Student: The target is a DUF86 domain-containing protein from unclassified Planctomycetota, and its site is a mostly helical surface. The binder is a nanobody.

Target sequence: MVNQEIITRLFSLLNQYLSELKAEQQITWDDFSKGVKFKRYIERTLQMAIEVCFDAGNHIISDEGWPEAKTNREIFVRLSEKRVISASLLEDLLQMSSFRNRVVHDYADINPEVVFGILRNHLKDFESYISEILKWIESQN

Starting nanobody: QVQLQESGGGLVQAGGSLRLSCAASGSISSYIFMTWYRQAPGKQREWVATMIYLVPPTYASSVEGRFTLSRDNAKNTVYLQMNSLKPEDTAVYYCNLRGGDDDYWGQGTQVTVSS

Computed backbone of the complex, before any changes:
């Protein structure tokens, strides 16, 4: 049985990170590309948001008694297999998981266009994650 | 499908207040994000505030403390209470309902704040 209090607290935290990112969505490419400091702020905030998604997914898997995910990527795959999230959202979240791995493990700078593109176009993926999980919880009664 | 109608915009002096309404033609499910955006002339659309059931609302830093989101489920309506208005709040305000496969937008309401 999913612990809704824990999930709601995680979604509150995710929404706080999203509000920080949304506040910056209007930045122009020219201003974004002028320096590394802003890019690293966005990367770190995205990383934290993605990690909250991992945490929420792991709590659902554990509370439902489903087999433990062995990797962060498998968290999203498991949720899709159990129809907690849609197949189209899974595709987007797997890309986000790959981005997070590059932020954590890659010593070379990530292409600024990728970070800018996520900031401009993919914050909705986090909202879809919240929405689809809440819809799934509602269907469980 | 669901239709959204924004209202409540207008001309107001700096320091004044307005309440925007976004009336939906059908029920707003608990998993639907309710978001206000605004767009000033010559600028890109910017996020203002978002709420979803059971999760506290979030606000852009430029409006936090001055704007308050709320909803009336019986009327299928989302409200944006705007206090302590500034000239930089001048924009067309848009309501968005999004969740699951749904993504609905209103046509916007003009807010003009004179100095």
């Amino acid at each position: 049985m999913v612990n809704q209090e824990i999930i709601t607290r995680l979604f509150s935290l995710l929404n706080q990170y999203l509000s920080e990112l949304k506040a910056e969505q209007q930045i122009t490419w020219d201003d974004f590309s002028k320096g590394v400091k802003f890019k690293r702020y966005i990367e770190r905030t995205l990383q934290m948001a993605i990690e909250v998604c991992f945490d929420a997914g792991n709590h659902i898997i554990s509370d439902e008694g489903w087999p433990e995910a062995k990797t962060n990527r498998e968290i999203f795959v498991r949720l899709s297999e159990k129809r907690v999230i849609s197949a189209s959202l899974l595709e987007d979240l797997l890309q986000m998981s790959s981005f997070r791995n590059r932020v954590v493990h890659d010593y070379a700078d990530i292409n600024p266009e990728v970070v800018f593109g996520i900031l401009r176009n993919h914050l909705k993926d986090f909202e879809s994650y919240i929405s689809e999980i809440l819809k799934w919880i509602e269907s469980q009664n | 499908q669901v239709q959204l109608q924004e209202s409540g915009g207008g001309l107001v002096q700096a320091g004044g207040s307005l309440r925007l309404s976004c009336a939906a033609s059908g029920s707003i499910s608990s998993y639907i994000f309710m978001t206000w955006y605004r767009q000033a002339p010559g600028k890109q659309r910017e996020w203002v505030a978002t709420m979803i059931y059971l999760v506290p609302p979030t606000y852009a830093s430029s409006v936090e403390g001055r704007f308050t989101l709320s909803r009336d489920n019986a009327k299928n309506t989302v409200y944006l209470q705007m206090n302590s208005l500034k000239p930089e709040d001048t924009a067309v305000y848009y309501c968005n309902l999004r969740g699951g496969d749904d993504d609905y937008w209103g046509q916007g309401t003009q807010v003009t704040v004179s100095s």

Tutor: All structures and binding outcomes here are calculated, with none measured. Each mutant is compared with the template, the best design so far.

Student: What do the nanobody replacements S30R, F33V and G99D do?

Tutor: Predicted affinity rises, and this mutant becomes the template. In CDR3, D99 forms a salt bridge with target K135, which glycine cannot do. In CDR1, R30 loses serine's hydrogen bond to target E138, and V33 keeps target E127 while releasing I130 and S131. The new charge pair may explain the gain, but no replacement is isolated.

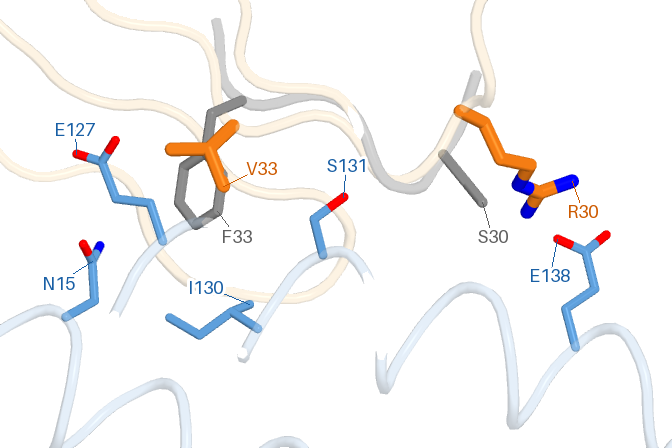
F33V and S30R near target E127, I130 and E138, with old side chains gray, new ones orange and target residues blue. Dashes in these pictures mark polar contacts in a single prediction; the description keeps to bonds found in a majority of the models.

Student: What about S29Y, Y31H and G100S?

Tutor: They are predicted to be tolerated, without gain, so the template stays. H31 preserves tyrosine's hydrogen bonds to target S131 and E138, and S100 adds contact with target E132. Possibly offsetting this, target K135 loses its contacts with binder positions 29 and 99.

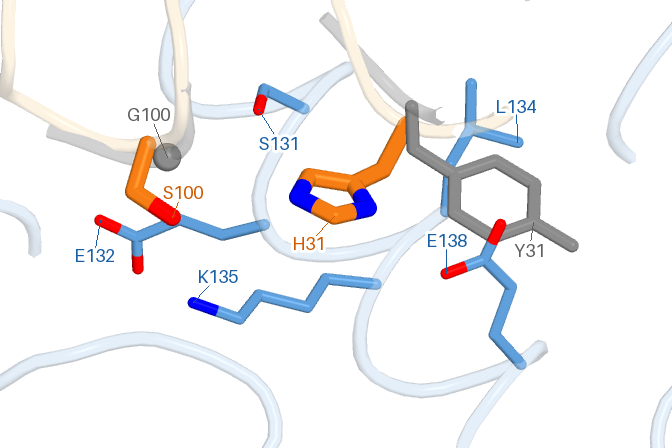
Y31H and G100S near target S131, E132 and E138.

Student: And T58Q with G100Q?

Tutor: This mutant ranks far lower. Q58 touches target N15 and S19 as threonine does. Q100 reaches target E132 but loses glycine's backbone hydrogen bonds to target S128 and S131, suggesting that a long side chain displaces the loop.

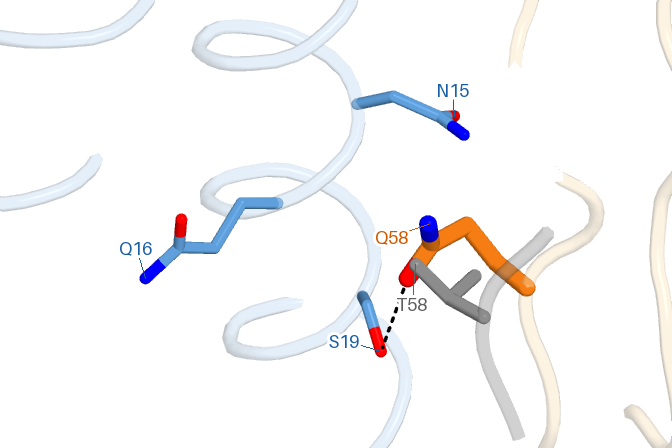
T58Q near target N15, Q16 and S19.

Student: How do I32K, V33F and P56Y fare?

Tutor: They are expected to hurt badly. K32, like isoleucine, only grazes target S131, while F33 adds target I130 and Y56 adds target S12. Elsewhere, binder Q44 and E46 lose contacts with target Q26. These exchanges do not clearly explain the drop.

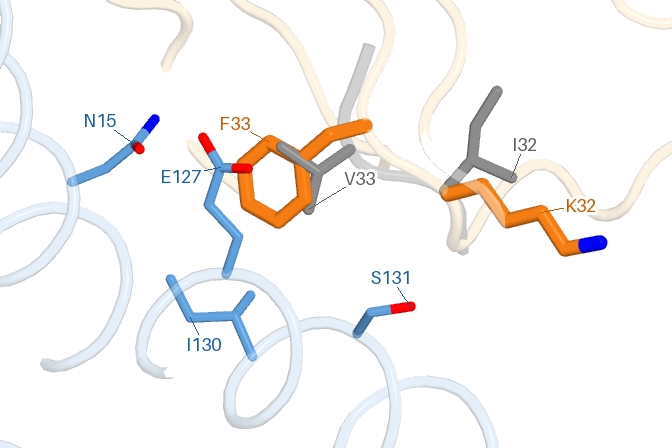
V33F and I32K near target E127, I130 and S131.

Student: What about T50I, T58V and D99S?

Tutor: The predicted effect is strongly negative, and no reliable bound arrangement emerges. Isoleucine lacks the hydroxyl that T50 offers target K22, valine removes a hydroxyl beside target N15 and S19, and serine cannot form the salt bridge to target K135. Any of these could matter.

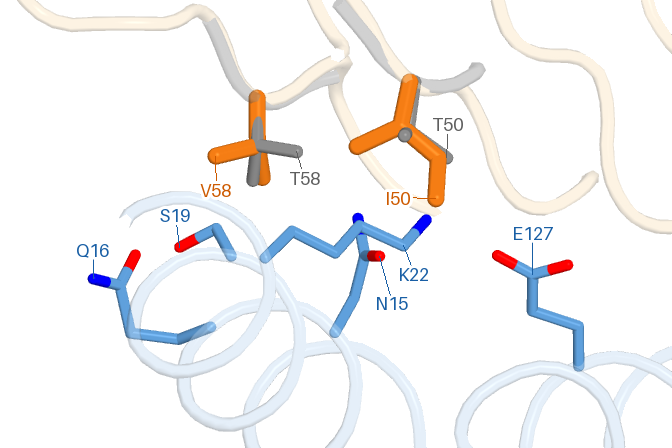
T58V and T50I, laid onto the template's pose, near target N15, S19 and K22.

Student: And R98I with G100S?

Tutor: Predicted affinity is about unchanged. I98 gives up arginine's salt bridge to target E127 and hydrogen bond to target S128, yet still touches both. S100 retains the backbone hydrogen bonds and adds a bond to target K135, which may compensate.

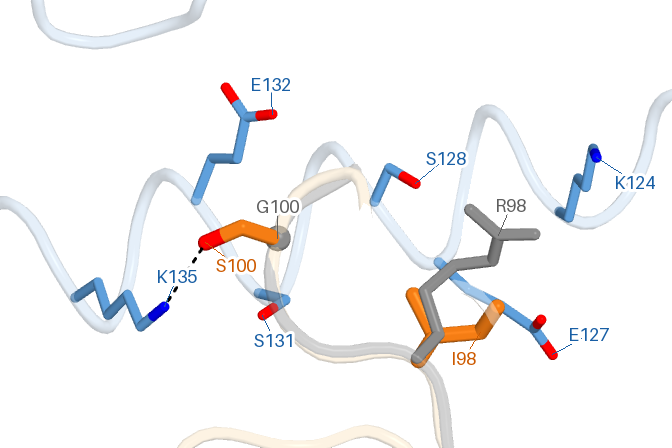
R98I and G100S near target E127, S128 and K135.

Student: What happens with Y31I and D101R?

Tutor: The pair is predicted to be advantageous and joins the template. Binder D101 hydrogen bonds to target S88 and S128 but sits near the like charge of target E132; R101 instead lies against target L89 and forms a salt bridge with target D92. I31 loses tyrosine's contacts, while binder I32 takes over target L134 and K135. Either rearrangement could contribute.

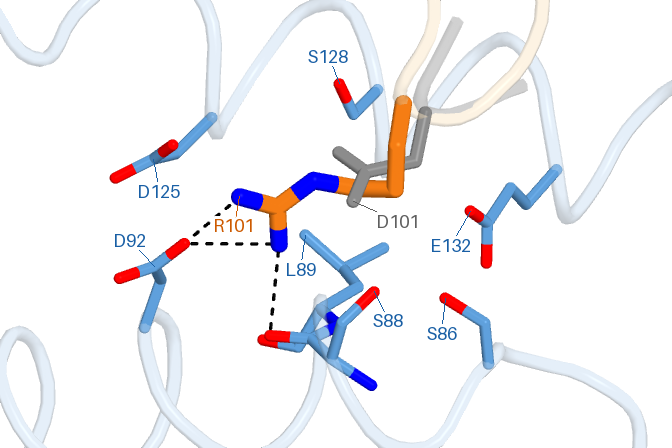
D101R near target L89, D92 and E132.

Student: What about I32L, I52Y and P56N?

Tutor: Predicted affinity falls sharply. L32 keeps target K135 but loses S131 and L134. Y52 adds a hydrogen bond to target N15, and N56 keeps the backbone bond to that residue. Binder V33 loses target E127, so the larger tyrosine may disturb nearby packing.

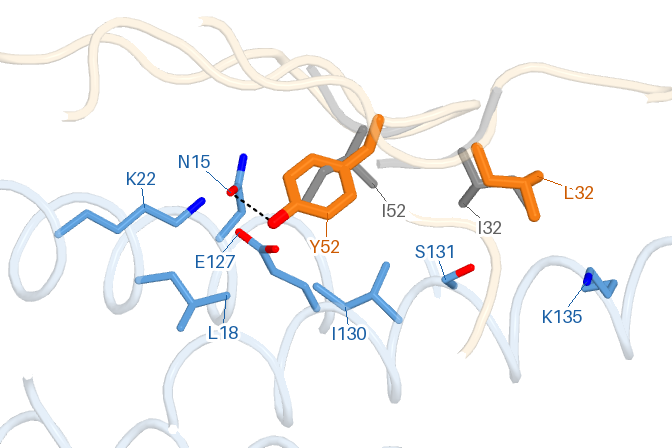
I52Y and I32L near target N15, I130 and K135.

Student: And I32N with L54I?

Tutor: This mutant ranks lower. Polar N32 has no lasting contact, and binder I31 takes its place against target S131, L134 and K135. I54 loses target Q4 and only brushes T8. Poorer nonpolar packing at either position is a plausible cause.

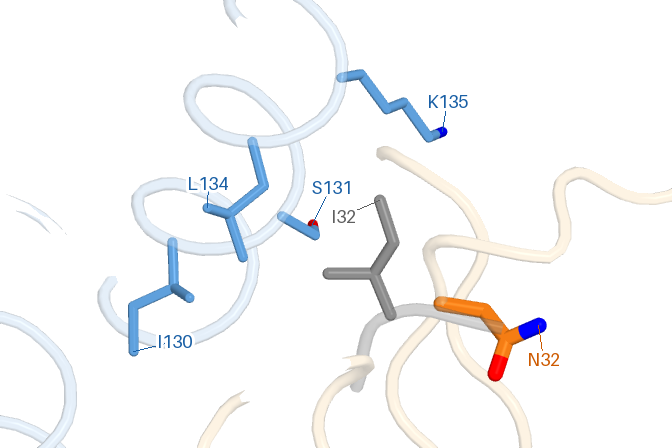
I32N near target S131, L134 and K135.

Student: How do V33I and R101D fare?

Tutor: The predicted effect is neutral. I33 adds target S131, while D101 trades the salt bridge with target D92 for its earlier hydrogen bonds. Arginine therefore seems dispensable here, at least alongside I33.

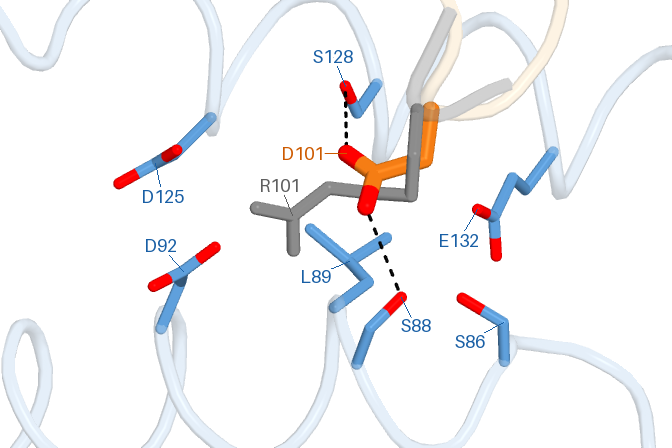
R101D near target S88, D92, S128 and E132.

Student: What about T50Y, T58S and G100Y?

Tutor: They are predicted to be very damaging, and the nanobody cannot be placed with confidence. In the template, T50 bonds to target K22 and the G100 backbone to target S128 and S131. Tyrosines may crowd those spots, though there are no new contacts to judge by.

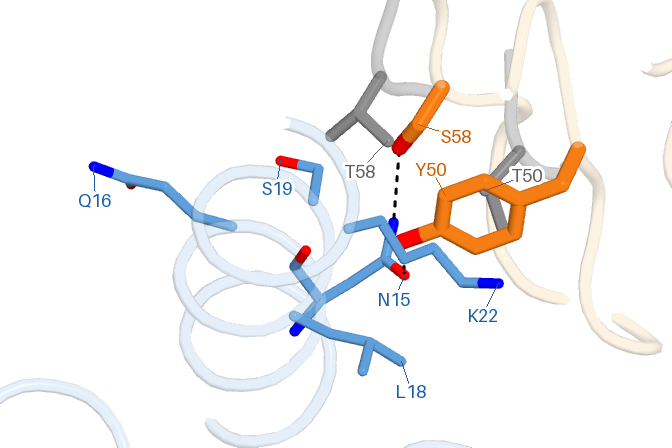
T50Y and T58S near target N15, S19 and K22.

Student: And I32L, Y53R and R98I?

Tutor: This mutant ranks level with the template. R53 loses tyrosine's hydrogen bond to target E138, and I98 loses the salt bridge to target E127, while binder T58 gains bonds to target N15 and S19. L32 keeps isoleucine's contacts, so leucine alone probably does not explain the drop seen with I52Y and P56N.

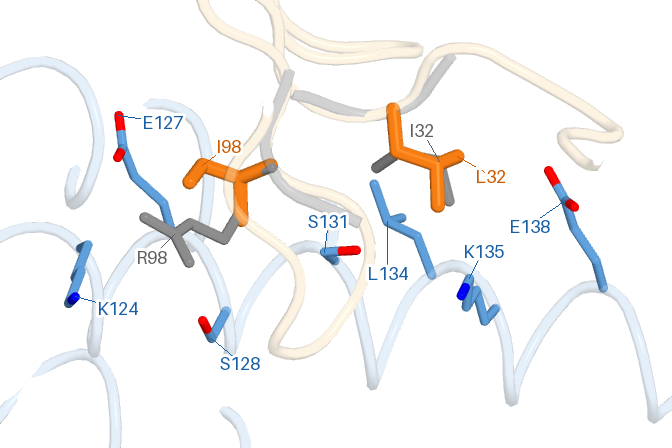
I32L and R98I near target E127, L134 and K135.

Student: What do V33I, Y53R and R98K do?

Tutor: They are expected to neither help nor hurt. I33 covers the same residues as valine, and R53 replaces the hydrogen bond to target E138 with a salt bridge. K98 loses the bridge to target E127 but bonds to target S128. The trades appear to balance.

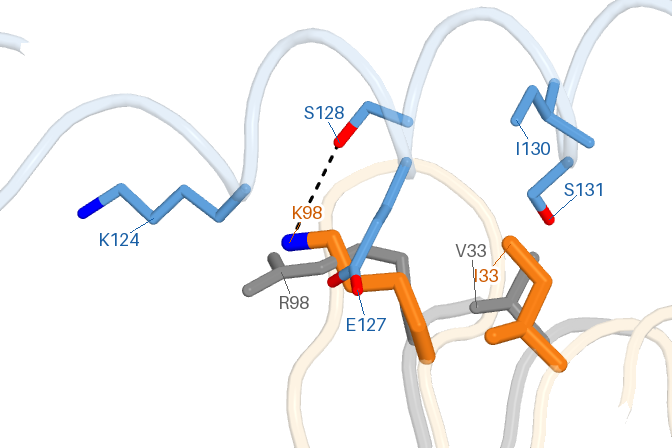
R98K and V33I near target E127, S128 and I130.

Student: What about V55A, N96M and R101F?

Tutor: Predicted affinity falls a long way. The smaller A55 loses target F11, and F101 leaves target L89 and D92 for S86 and E132. M96, like asparagine, hardly meets target E127. The lost nonpolar contact and lost charge pair may both count.

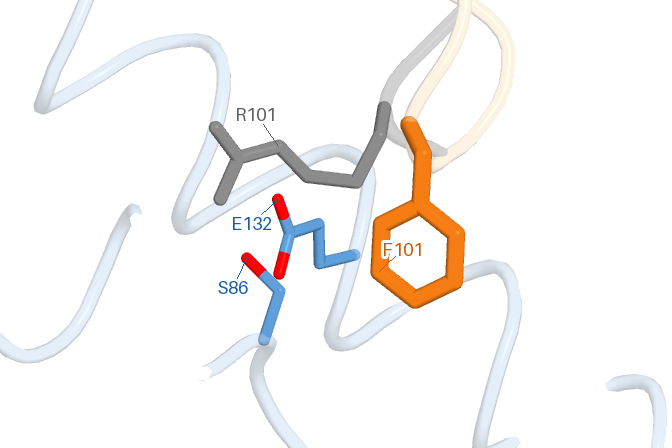
R101F near target S86 and E132, with the old binder laid onto the new pose.

Student: And Y53N with V55H?

Tutor: The predicted effect is strongly negative. N53 loses the hydrogen bond to target E138. H55 keeps target F11 and S12 and adds a bond to the backbone of target T8, but binder P56 loses target N15, and binder I32 yields target L134 and K135 to I31. Fitting histidine may shift the nanobody.

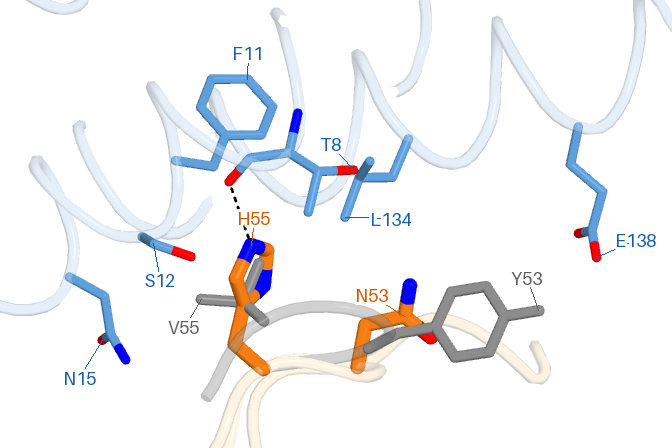
V55H and Y53N near target T8, F11 and E138.

Student: How do T50W, Y53I and G100H fare?

Tutor: They rank far lower. W50 makes broad contact, including target N15, L18 and E127, but loses threonine's hydrogen bond to target K22. I53 loses target E138, and H100 touches target K135 without the backbone bonds to S128 and S131. Extra contact apparently cannot make up for those polar links.

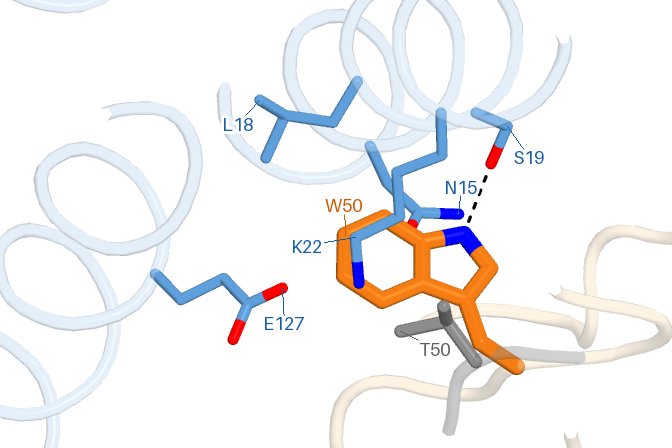
T50W near target N15, L18, K22 and E127.

Student: What about P56F and G100W?

Tutor: These are expected to hurt greatly. F56 keeps the backbone bond to target N15. W100 rests against target E132 and K135, losing glycine's backbone bonds, and binder I32 loses target L134 and K135. Bulk at position 100 is again a likely cause.

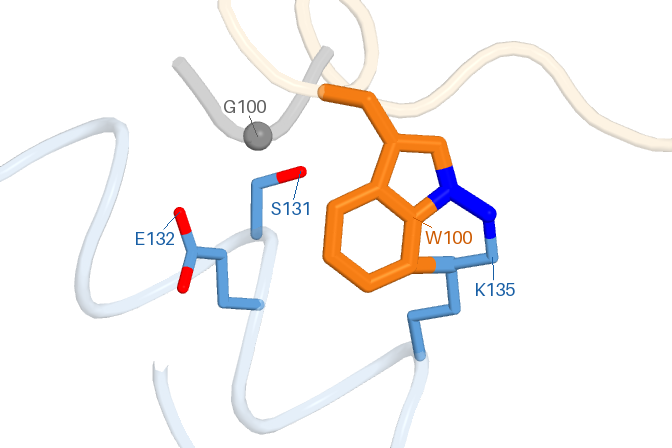
G100W near target S131, E132 and K135.

Student: And L54K with R101K?

Tutor: The pair is predicted to be tolerated, leaving the template as it is. K54 exchanges contact with target Q4 and T8 for a salt bridge to target E138. K101 keeps target L89 and D92, suggesting that lysine's chain and positive charge can stand in for arginine's.

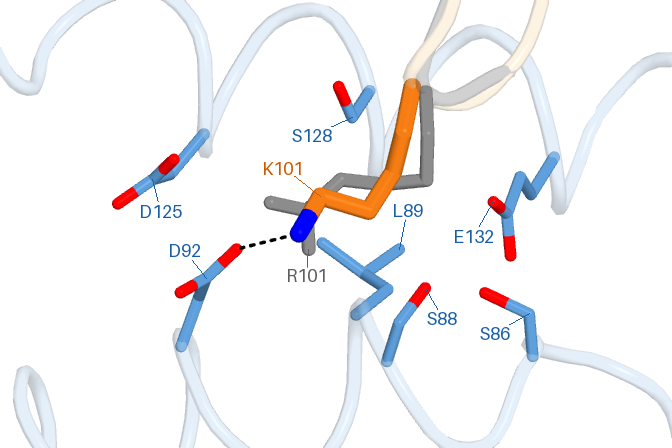
R101K near target S88, L89 and D92.

Student: Which design comes out best overall?

Tutor: The template carrying S30R, Y31I, F33V, G99D and D101R ranks far higher than the start. Its predicted interface is confident, and in it binder R30 forms a salt bridge with target E138.

Final nanobody: QVQLQESGGGLVQAGGSLRLSCAASGSISRIIVMTWYRQAPGKQREWVATMIYLVPPTYASSVEGRFTLSRDNAKNTVYLQMNSLKPEDTAVYYCNLRDGRDDYWGQGTQVTVSS

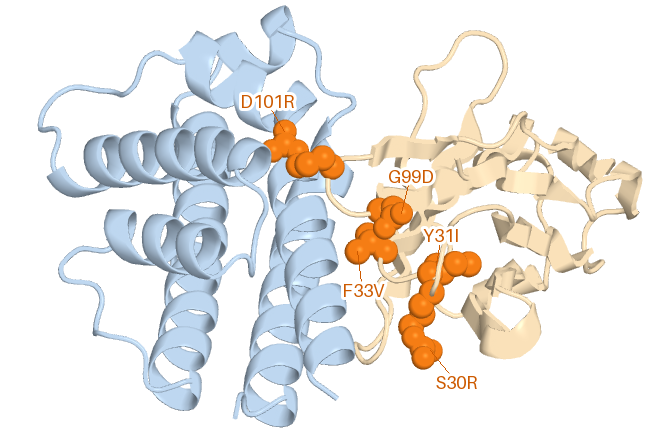
The final complex, with the target pale blue, the binder pale orange and side chains that differ from the start as orange spheres.

Student: What does this target want from a binder?

Tutor: The replacements come in groups, so lessons about single positions are inferences. In CDR3, the predictions favor glycine or serine at 100, keeping the backbone bonded to target S128 and S131; every larger residue there belongs to a much poorer mutant. They also favor D99 facing target K135. Arginine or lysine at 101 pairs with target D92, although aspartate can be tolerated, and position 98 accepts arginine, lysine or isoleucine.

In CDR1, they favor aliphatic side chains: isoleucine or leucine at 32 against target L134 and K135, and valine or isoleucine at 33 against target E127 and I130.

In CDR2, they favor keeping T50 bonded to target K22, V55 against target F11, and I52, P56 and T58 around target N15, while positions 53 and 54 can take a positive residue near target E138. Above all, the predictions argue against bulk at binder positions 50 and 100, where added contact comes at the cost of existing hydrogen bonds.